The binder covers a mostly helical patch on acyl carrier protein from Rhodoblastus, where exposed hydrophobic side chains lie among acidic ones. It is a nanobody that reaches this surface with its loops CDR1, CDR2 and CDR3.

Target sequence: MTSAPNDQQSMVNDILDVIATEGMISREKLQDDATIESLGLKSIDIVMILTAIEEKFDVYIPMDGSFQEAKDLKGLVEAISAHILKEKTEK

Starting binder: QVQLQESGGGLVQAGGSLRLSCAASGFPVSSGLMGWYRQAPGKEREFVAWITGFGGTFYADSVKGRFTISRDNAKNTVYLQMNSLKPEDTAVYYCARIVREGGPLYYYWGQGTQVTVSS

Computed backbone of the complex, before any changes:
């Protein structure tokens, strides 16, 4: 059986859903030009998002500050996506 | 029932070390965000360290390089190793489980353990 046709896009959508849920943000506000500040996300919110990502994708996310330094939504999503792909490839 | 019980506090000289333990029951310590906070007299409770379900760690700037959060899943216990202690570290230390169940952040707290650092 084949997997979903657009696994990269499905992953991004899943990440955005987690961000919306853990950040208490409507999905409509998660636009490409949103900033961490404009979404009202604090450090604790980022940590909660990353914790939920670890659980959803069964991956370890290093919390050494690189994800905390993201300035906008696109950067955060790209960093999470790249990390998940790296962890899944190494398995 | 979520319960958190801290232990390991006490009196220690400046420059010394102490290890705090937080025994958890009612949930696995690996199932979300755990942390340590502290509260000095007359001050607000402040963040010290977090550990995520898969082991990522975060620290307040004032404790980076001196404190280490860790956990033992088999014992369902979270630890805070405190080195190079200073009188400014004197506080009641609280273990926390931090969750968001469809609303604002909710904190489960232990009863706290007193740490006193003498000069």
């Amino acid at each position: 059986m084949t997997s979903a046709p657009n696994d990269q896009q499905s992953m991004v959508n899943d990440i955005l859903d987690v961000i919306a849920t853990e950040g208490m943000i409507s999905r409509e506000k998660l636009q490409d030009d949103a900033t961490i500040e404009s979404l009202g996300l604090k450090s604790i919110d980022i940590v909660m998002i990353l914790t939920a990502i670890e659980e959803k994708f069964d991956v370890y996310i290093p919390m050494d500050g690189s994800f905390q330094e993201a300035k906008d939504l696109k950067g955060l999503v790209e960093a999470i996506s790249a990390h998940i792909l790296k962890e899944k490839t190494e398995k | 029932q979520v319960q958190l019980q801290e232990s390991g506090g006490g009196l220690v000289q400046a420059g010394g070390s102490l290890r705090l333990s937080c025994a958890a029951s009612g949930f696995p310590v690996s199932s979300g965000l755990m942390g340590w906070y502290r509260q000095a007299p007359g001050k607000e409770r402040e963040f010290v360290a977090w550990i995520t379900g898969f082991g990522g760690t975060f620290y307040a700037d004032s404790v980076k390089g001196r404190f280490t959060i860790s956990r033992d899943n088999a014992k369902n216990t979270v630890y805070l190793q405190m080195n190079s202690l200073k009188p400014e570290d004197t506080a009641v230390y609280y273990c926390a489980r931090i969750v968001r169940e469809g609303g604002p952040l909710y904190y489960y707290w232990g009863q706290g353990t007193q740490v006193t650092v003498s000069s």

Numbering runs sequentially along each chain and follows no antibody scheme. All structures and binding outcomes here are a model's predictions about the interface, not measurements. Each round alters the reference, the best design so far, and is compared with it.

Round 1. The binder's Trp50, in CDR2, lies against the target's Ser43, Ile44 and Val47. What does W50H do?

Prediction: The design binds worse, so Trp50 stays. The complex cannot be modelled reliably, but histidine is probably too small and polar to cover this largely hydrophobic spot.

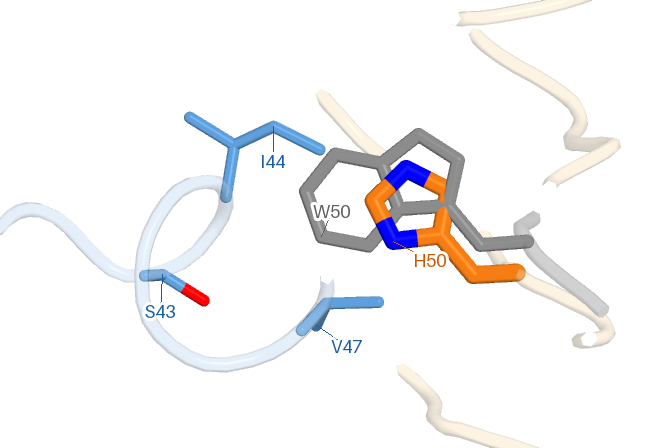
W50H, with the old side chain in gray, the new one in orange, and target Ser43, Ile44 and Val47 in blue. In every panel, a dashed line is a polar contact in that particular model; only those that persist from model to model count as bonds in the text.

Round 2. Phe54 in CDR2 touches the target's Glu54, Asp58, Val59 and Tyr60. How does F54R fare?

Prediction: It binds better and becomes the reference. Arg54 rests against target Glu54 and Asp58 and forms a salt bridge with the latter. A positive charge seems to suit this acidic edge better than an aromatic ring.

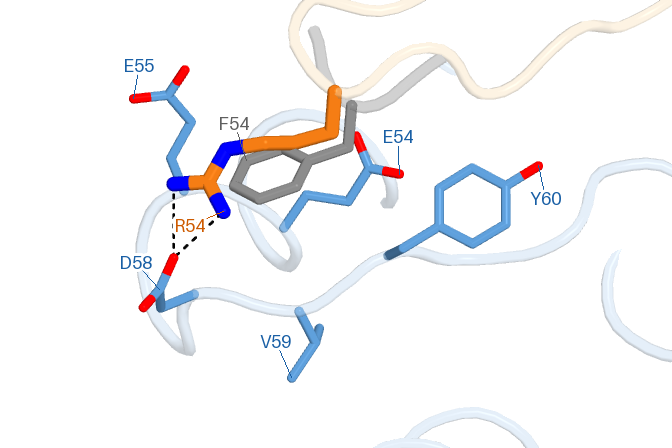
F54R beside target Glu54, Glu55, Asp58, Val59 and Tyr60.

Round 3. Gly53 in CDR2 has no consistent contact with the target. What follows from G53Q?

Prediction: The binder binds far better, and Gln53 joins Arg54 in the reference. Both Gln53 and its neighbor Thr52 now touch target Thr51, suggesting that glutamine fills a gap and helps seat the loop.

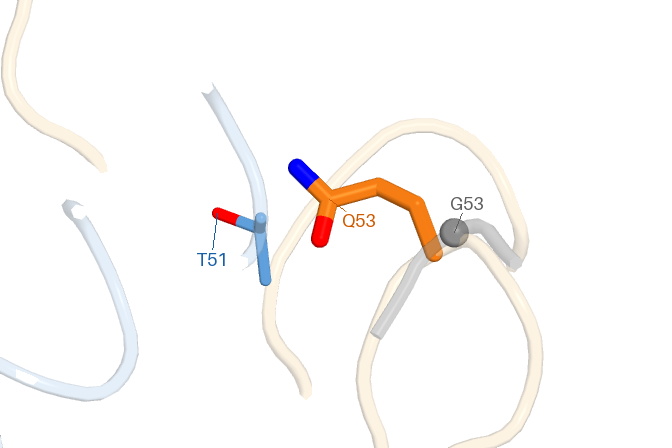
G53Q with target Thr51.

Round 4. Pro28 in CDR1 makes no lasting target contact. Does P28T matter?

Prediction: Binding is about the same, and the reference stands. Threonine does not engage the target either, which probably explains the indifference.

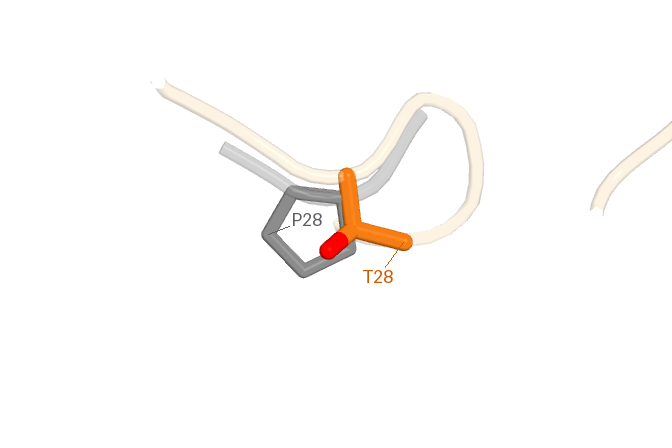
P28T, with no target residue near enough to draw.

Round 5. Ser30, also in CDR1, lacks a regular partner on the target. What comes of S30N?

Prediction: The design binds about as well as before, and Ser30 is kept. The longer asparagine finds no partner either.

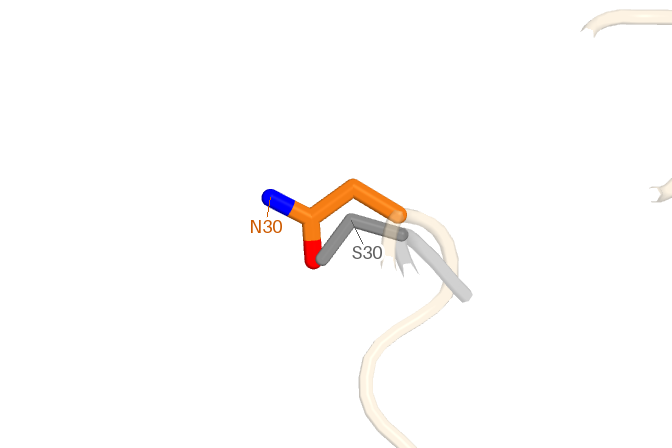
S30N, with no target residue within drawing range.

Round 6. In the current reference, binder Arg54 hydrogen-bonds to the backbone of target Glu54 and Val59 and forms salt bridges with Glu55 and Asp58. Gly56 in CDR2 grazes target Tyr60 and Met63. What do R54H and G56W do together?

Prediction: The pair binds far worse and is dropped. No dependable model of the complex emerges. Histidine, being mostly neutral, may forfeit the salt bridges, and tryptophan may crowd the loop, but their effects cannot be separated.

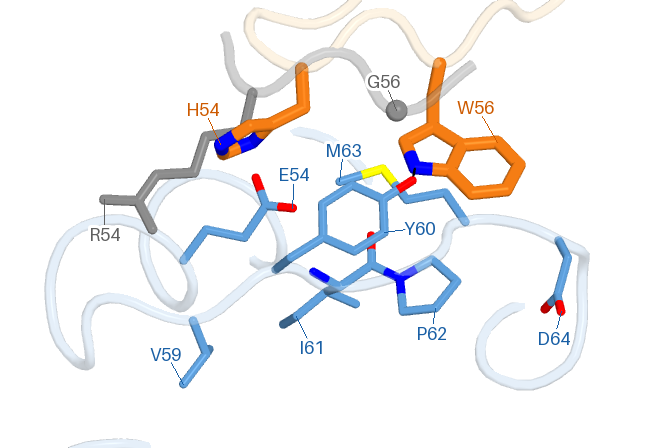
R54H and G56W with target Glu54, Val59, Tyr60, Ile61, Pro62, Met63 and Asp64.

Round 7. Thr52 in CDR2 sits against target Thr51 and Met63. What is the effect of T52L?

Prediction: Binding is far worse, so Thr52 remains. Leucine touches target Val47 and Met63, and binder Phe58 gains target Ser43 and Val47, but neither Leu52 nor Gln53 holds target Thr51. The larger side chain probably displaces the loop.

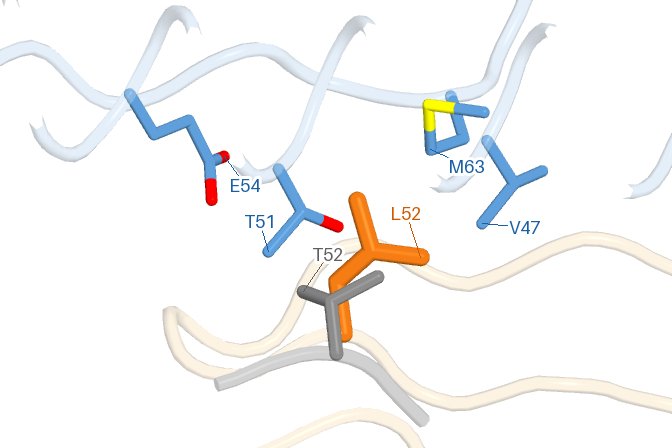
T52L among target Val47, Thr51, Glu54 and Met63.

Round 8. In CDR2, Gln53 contacts target Thr51, while Gly55 only brushes target Tyr60. How do Q53L and G55L fare together?

Prediction: This design binds far worse, and neither change is kept. Leu53 hardly reaches target Thr51, and Leu55 finds no stable contact. Binder Phe58 gains target Val47, but Thr52 loses target Thr51 and Arg54 loses its bridge to target Glu55. Either leucine could be unsettling the loop.

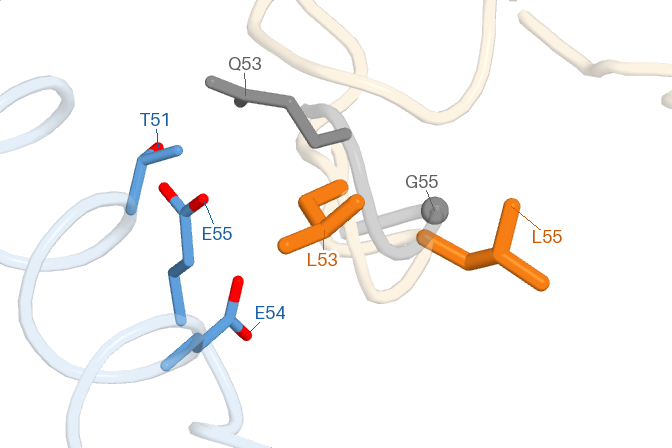
Q53L and G55L with target Thr51, Glu54 and Glu55.

Round 9. With binder Gln53 resting on target Thr51, what does Q53H do alone?

Prediction: The histidine variant binds far worse and is set aside. His53 just skims target Thr51. Although binder Phe58 picks up target Val47, binder Leu33 loses it, and Arg54 gives up its packing against target Asp58 and its hydrogen bond to Val59. A rigid ring may fit poorly where flexible glutamine sits.

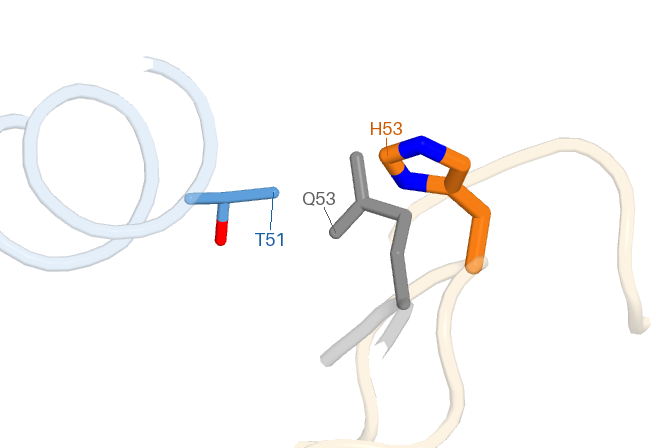
Q53H next to target Thr51.

Round 10. What if the same Gln53, touching target Thr51, undergoes Q53R?

Prediction: It binds worse, leaving Gln53 in place. Arginine keeps target Thr51 and adds a salt bridge to Glu55, yet binder Thr52 loses target Thr51 and binder Ile98 loses target Ile44. The charge may add little because Arg54 already pairs with that glutamate.

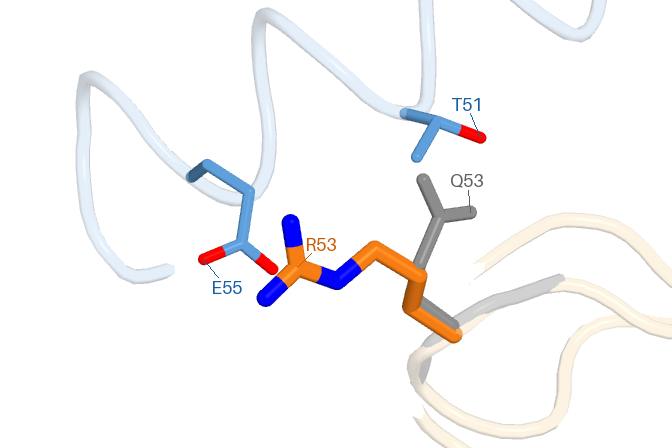
Q53R with target Thr51 and Glu55.

Round 11. Binder Arg54 bonds to the backbone of target Glu54 and Val59 and pairs with Glu55 and Asp58, while Phe58 in CDR2 touches target Met63 and Gln68. What results from R54F with F58N?

Prediction: The combination binds far worse and is discarded. Phe54 lies against target Glu54 and Glu55 without the polar bonds, and binder Gln53 loses target Thr51. Asn58 touches target Met63 and hydrogen-bonds to its backbone. Losing arginine is a plausible cause, given round 2, though asparagine may contribute.

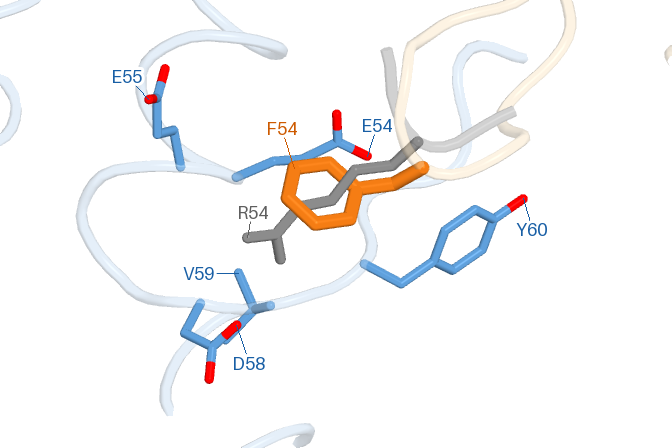
R54F beside target Glu54, Glu55, Asp58, Val59 and Tyr60.

Round 12. Binder Phe58 meets target Met63 and Gln68, whereas Tyr106 in CDR3 has no persistent contact. What do F58M and Y106L bring?

Prediction: The design binds better, and both changes enter the reference. Met58 touches only target Gln68, and Leu106 still has no regular partner. The contacts do not explain the gain, and neither change can be credited alone.

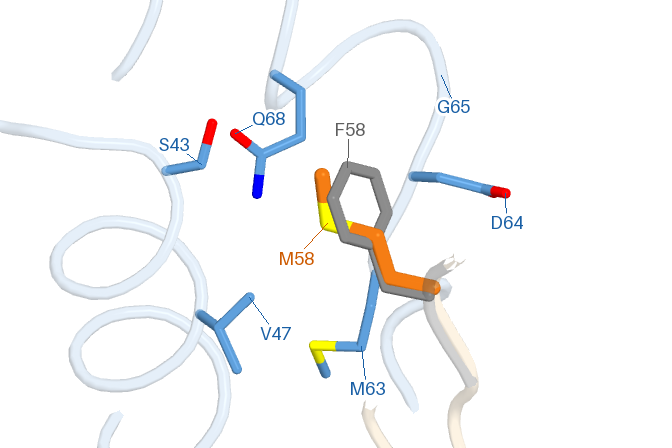
F58M with target Ser43, Val47, Met63, Asp64, Gly65 and Gln68.

Round 13. Gly56 in CDR2 lightly touches target Tyr60 and Met63. How does G56L compare?

Prediction: It binds far worse, so glycine stays. Leucine presses against both target residues, but binder Arg54 loses its salt bridge to target Glu55. Bulk here may distort the loop, which would also fit the tryptophan variant in round 6.

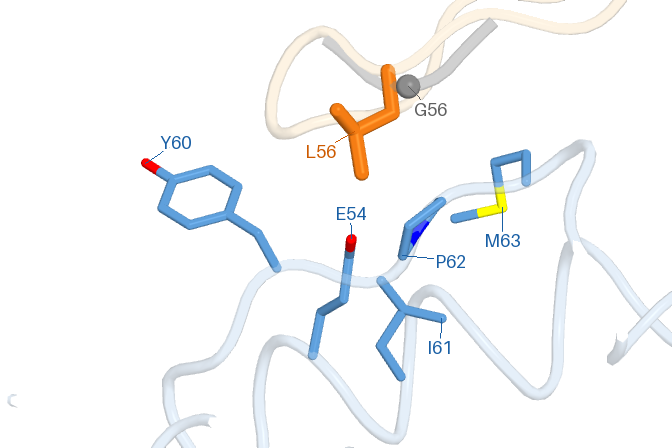
G56L near target Glu54, Tyr60, Ile61, Pro62 and Met63.

Round 14. Ile98 in CDR3 leans on target Ile44. What happens with I98V?

Prediction: Binding is essentially unchanged, and Ile98 is retained. Valine only grazes target Ile44 and Met48, so close packing at this position appears dispensable.

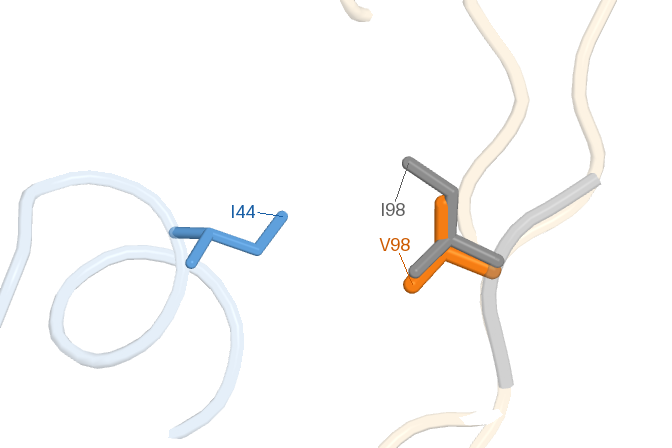
I98V with target Ile44.

Round 15. Binder Thr52 still contacts target Thr51 and Met63. Where does T52F lead?

Prediction: The variant binds far worse and is not kept. Phe52 meets target Val47 and Met63, and binder Met58 gains target Asp64. However, binder Leu33 loses target Met48, and Arg54 loses its hydrogen bond to target Glu54. As with leucine, a large hydrophobic group seems to shift the loop out of place.

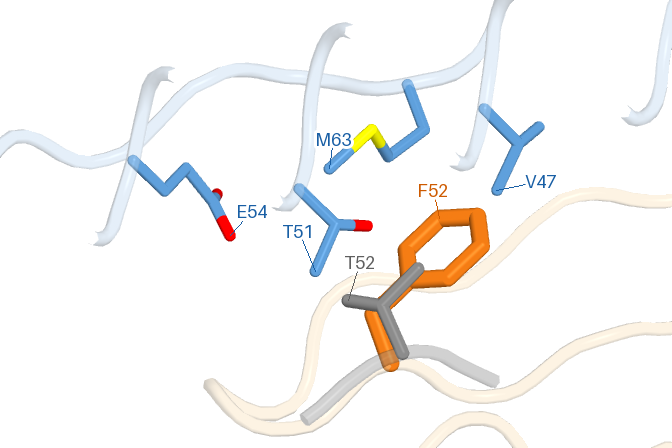
T52F among target Val47, Thr51, Glu54 and Met63.

Round 16. Tyr107 in CDR3 makes glancing contact with target Ile44. What does Y107W do?

Prediction: The design binds much as the reference does, so Tyr107 stays. Tryptophan settles onto target Ile44 while binder Ile98 loses it, apparently an even trade.

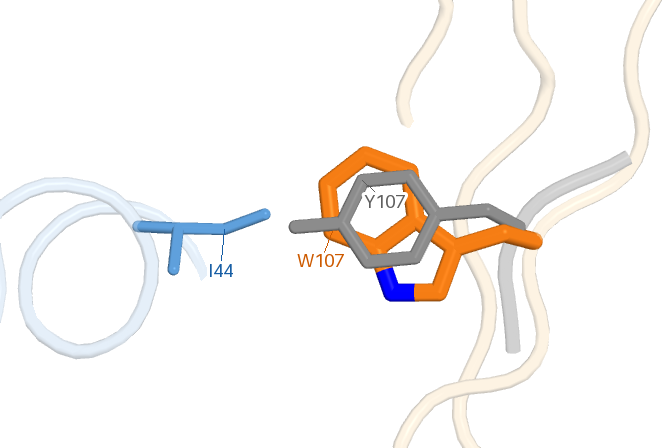
Y107W beside target Ile44.

Round 17. Binder Ile98 lies against target Ile44. How does I98Y fare?

Prediction: Binding is far worse, and the change is dropped. Tyrosine still touches target Ile44, so the contacts leave the decline unexplained. Since valine is tolerated, the ring may simply be too large.

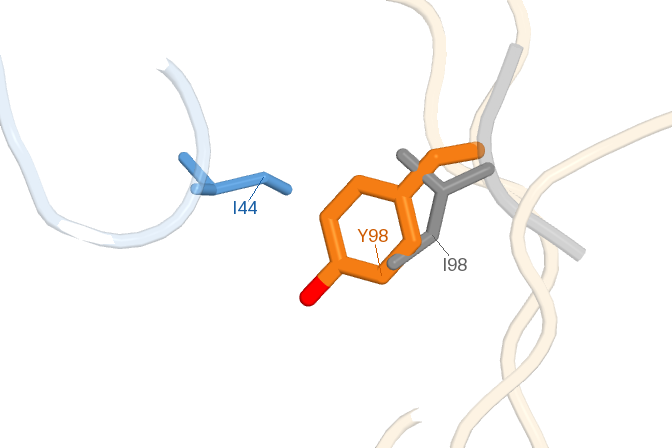
I98Y with target Ile44.

The best design overall is the reference from round 12. It carries G53Q, F54R, F58M and Y106L and is predicted to bind far better than the starting binder, with a confidently modelled interface.

Final binder: QVQLQESGGGLVQAGGSLRLSCAASGFPVSSGLMGWYRQAPGKEREFVAWITQRGGTMYADSVKGRFTISRDNAKNTVYLQMNSLKPEDTAVYYCARIVREGGPLLYYWGQGTQVTVSS

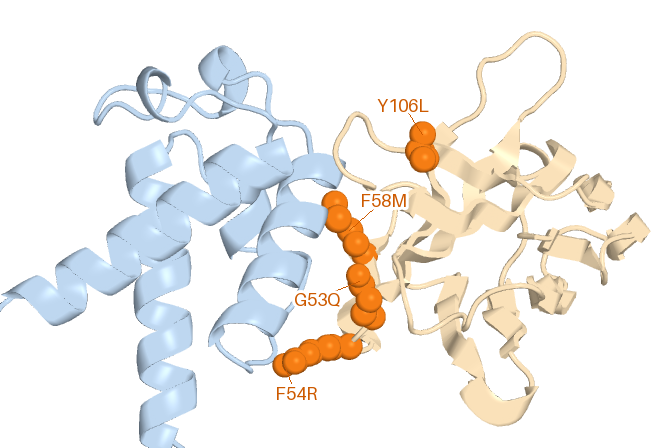
The final complex, with the target in pale blue, the binder in pale orange, and side chains that differ from the start as orange spheres.

The predictions favor a binder that covers the target's hydrophobic Ile44, Val47 and Met48 and meets the surrounding acids with arginine. Binder Leu33, Trp50, Ile98 and Leu105 provide the cover, with tryptophan preferred to histidine at 50, and isoleucine or valine to tyrosine at 98. Binder Arg54 pairs with target Glu55 and Asp58, and binder Arg100 with target Glu22 and Asp45. The roles of Leu33, Arg100 and Leu105 rest on modelled contacts alone, as they are never varied.

In CDR2, the predictions favor small threonine at 52, glutamine at 53, arginine at 54 and glycine at 56. Glutamine may act partly by seating the loop, since it is not among the final design's main contacts. Binder Met58 and Leu106 are supported only as a pair, while the changes tried at 28, 30 and 107 make little difference. The things to avoid are bulk at binder positions 52, 56 and 98, loss of the charge at 54, and new contacts that cost CDR2 its hold on target Thr51 and the acidic edge.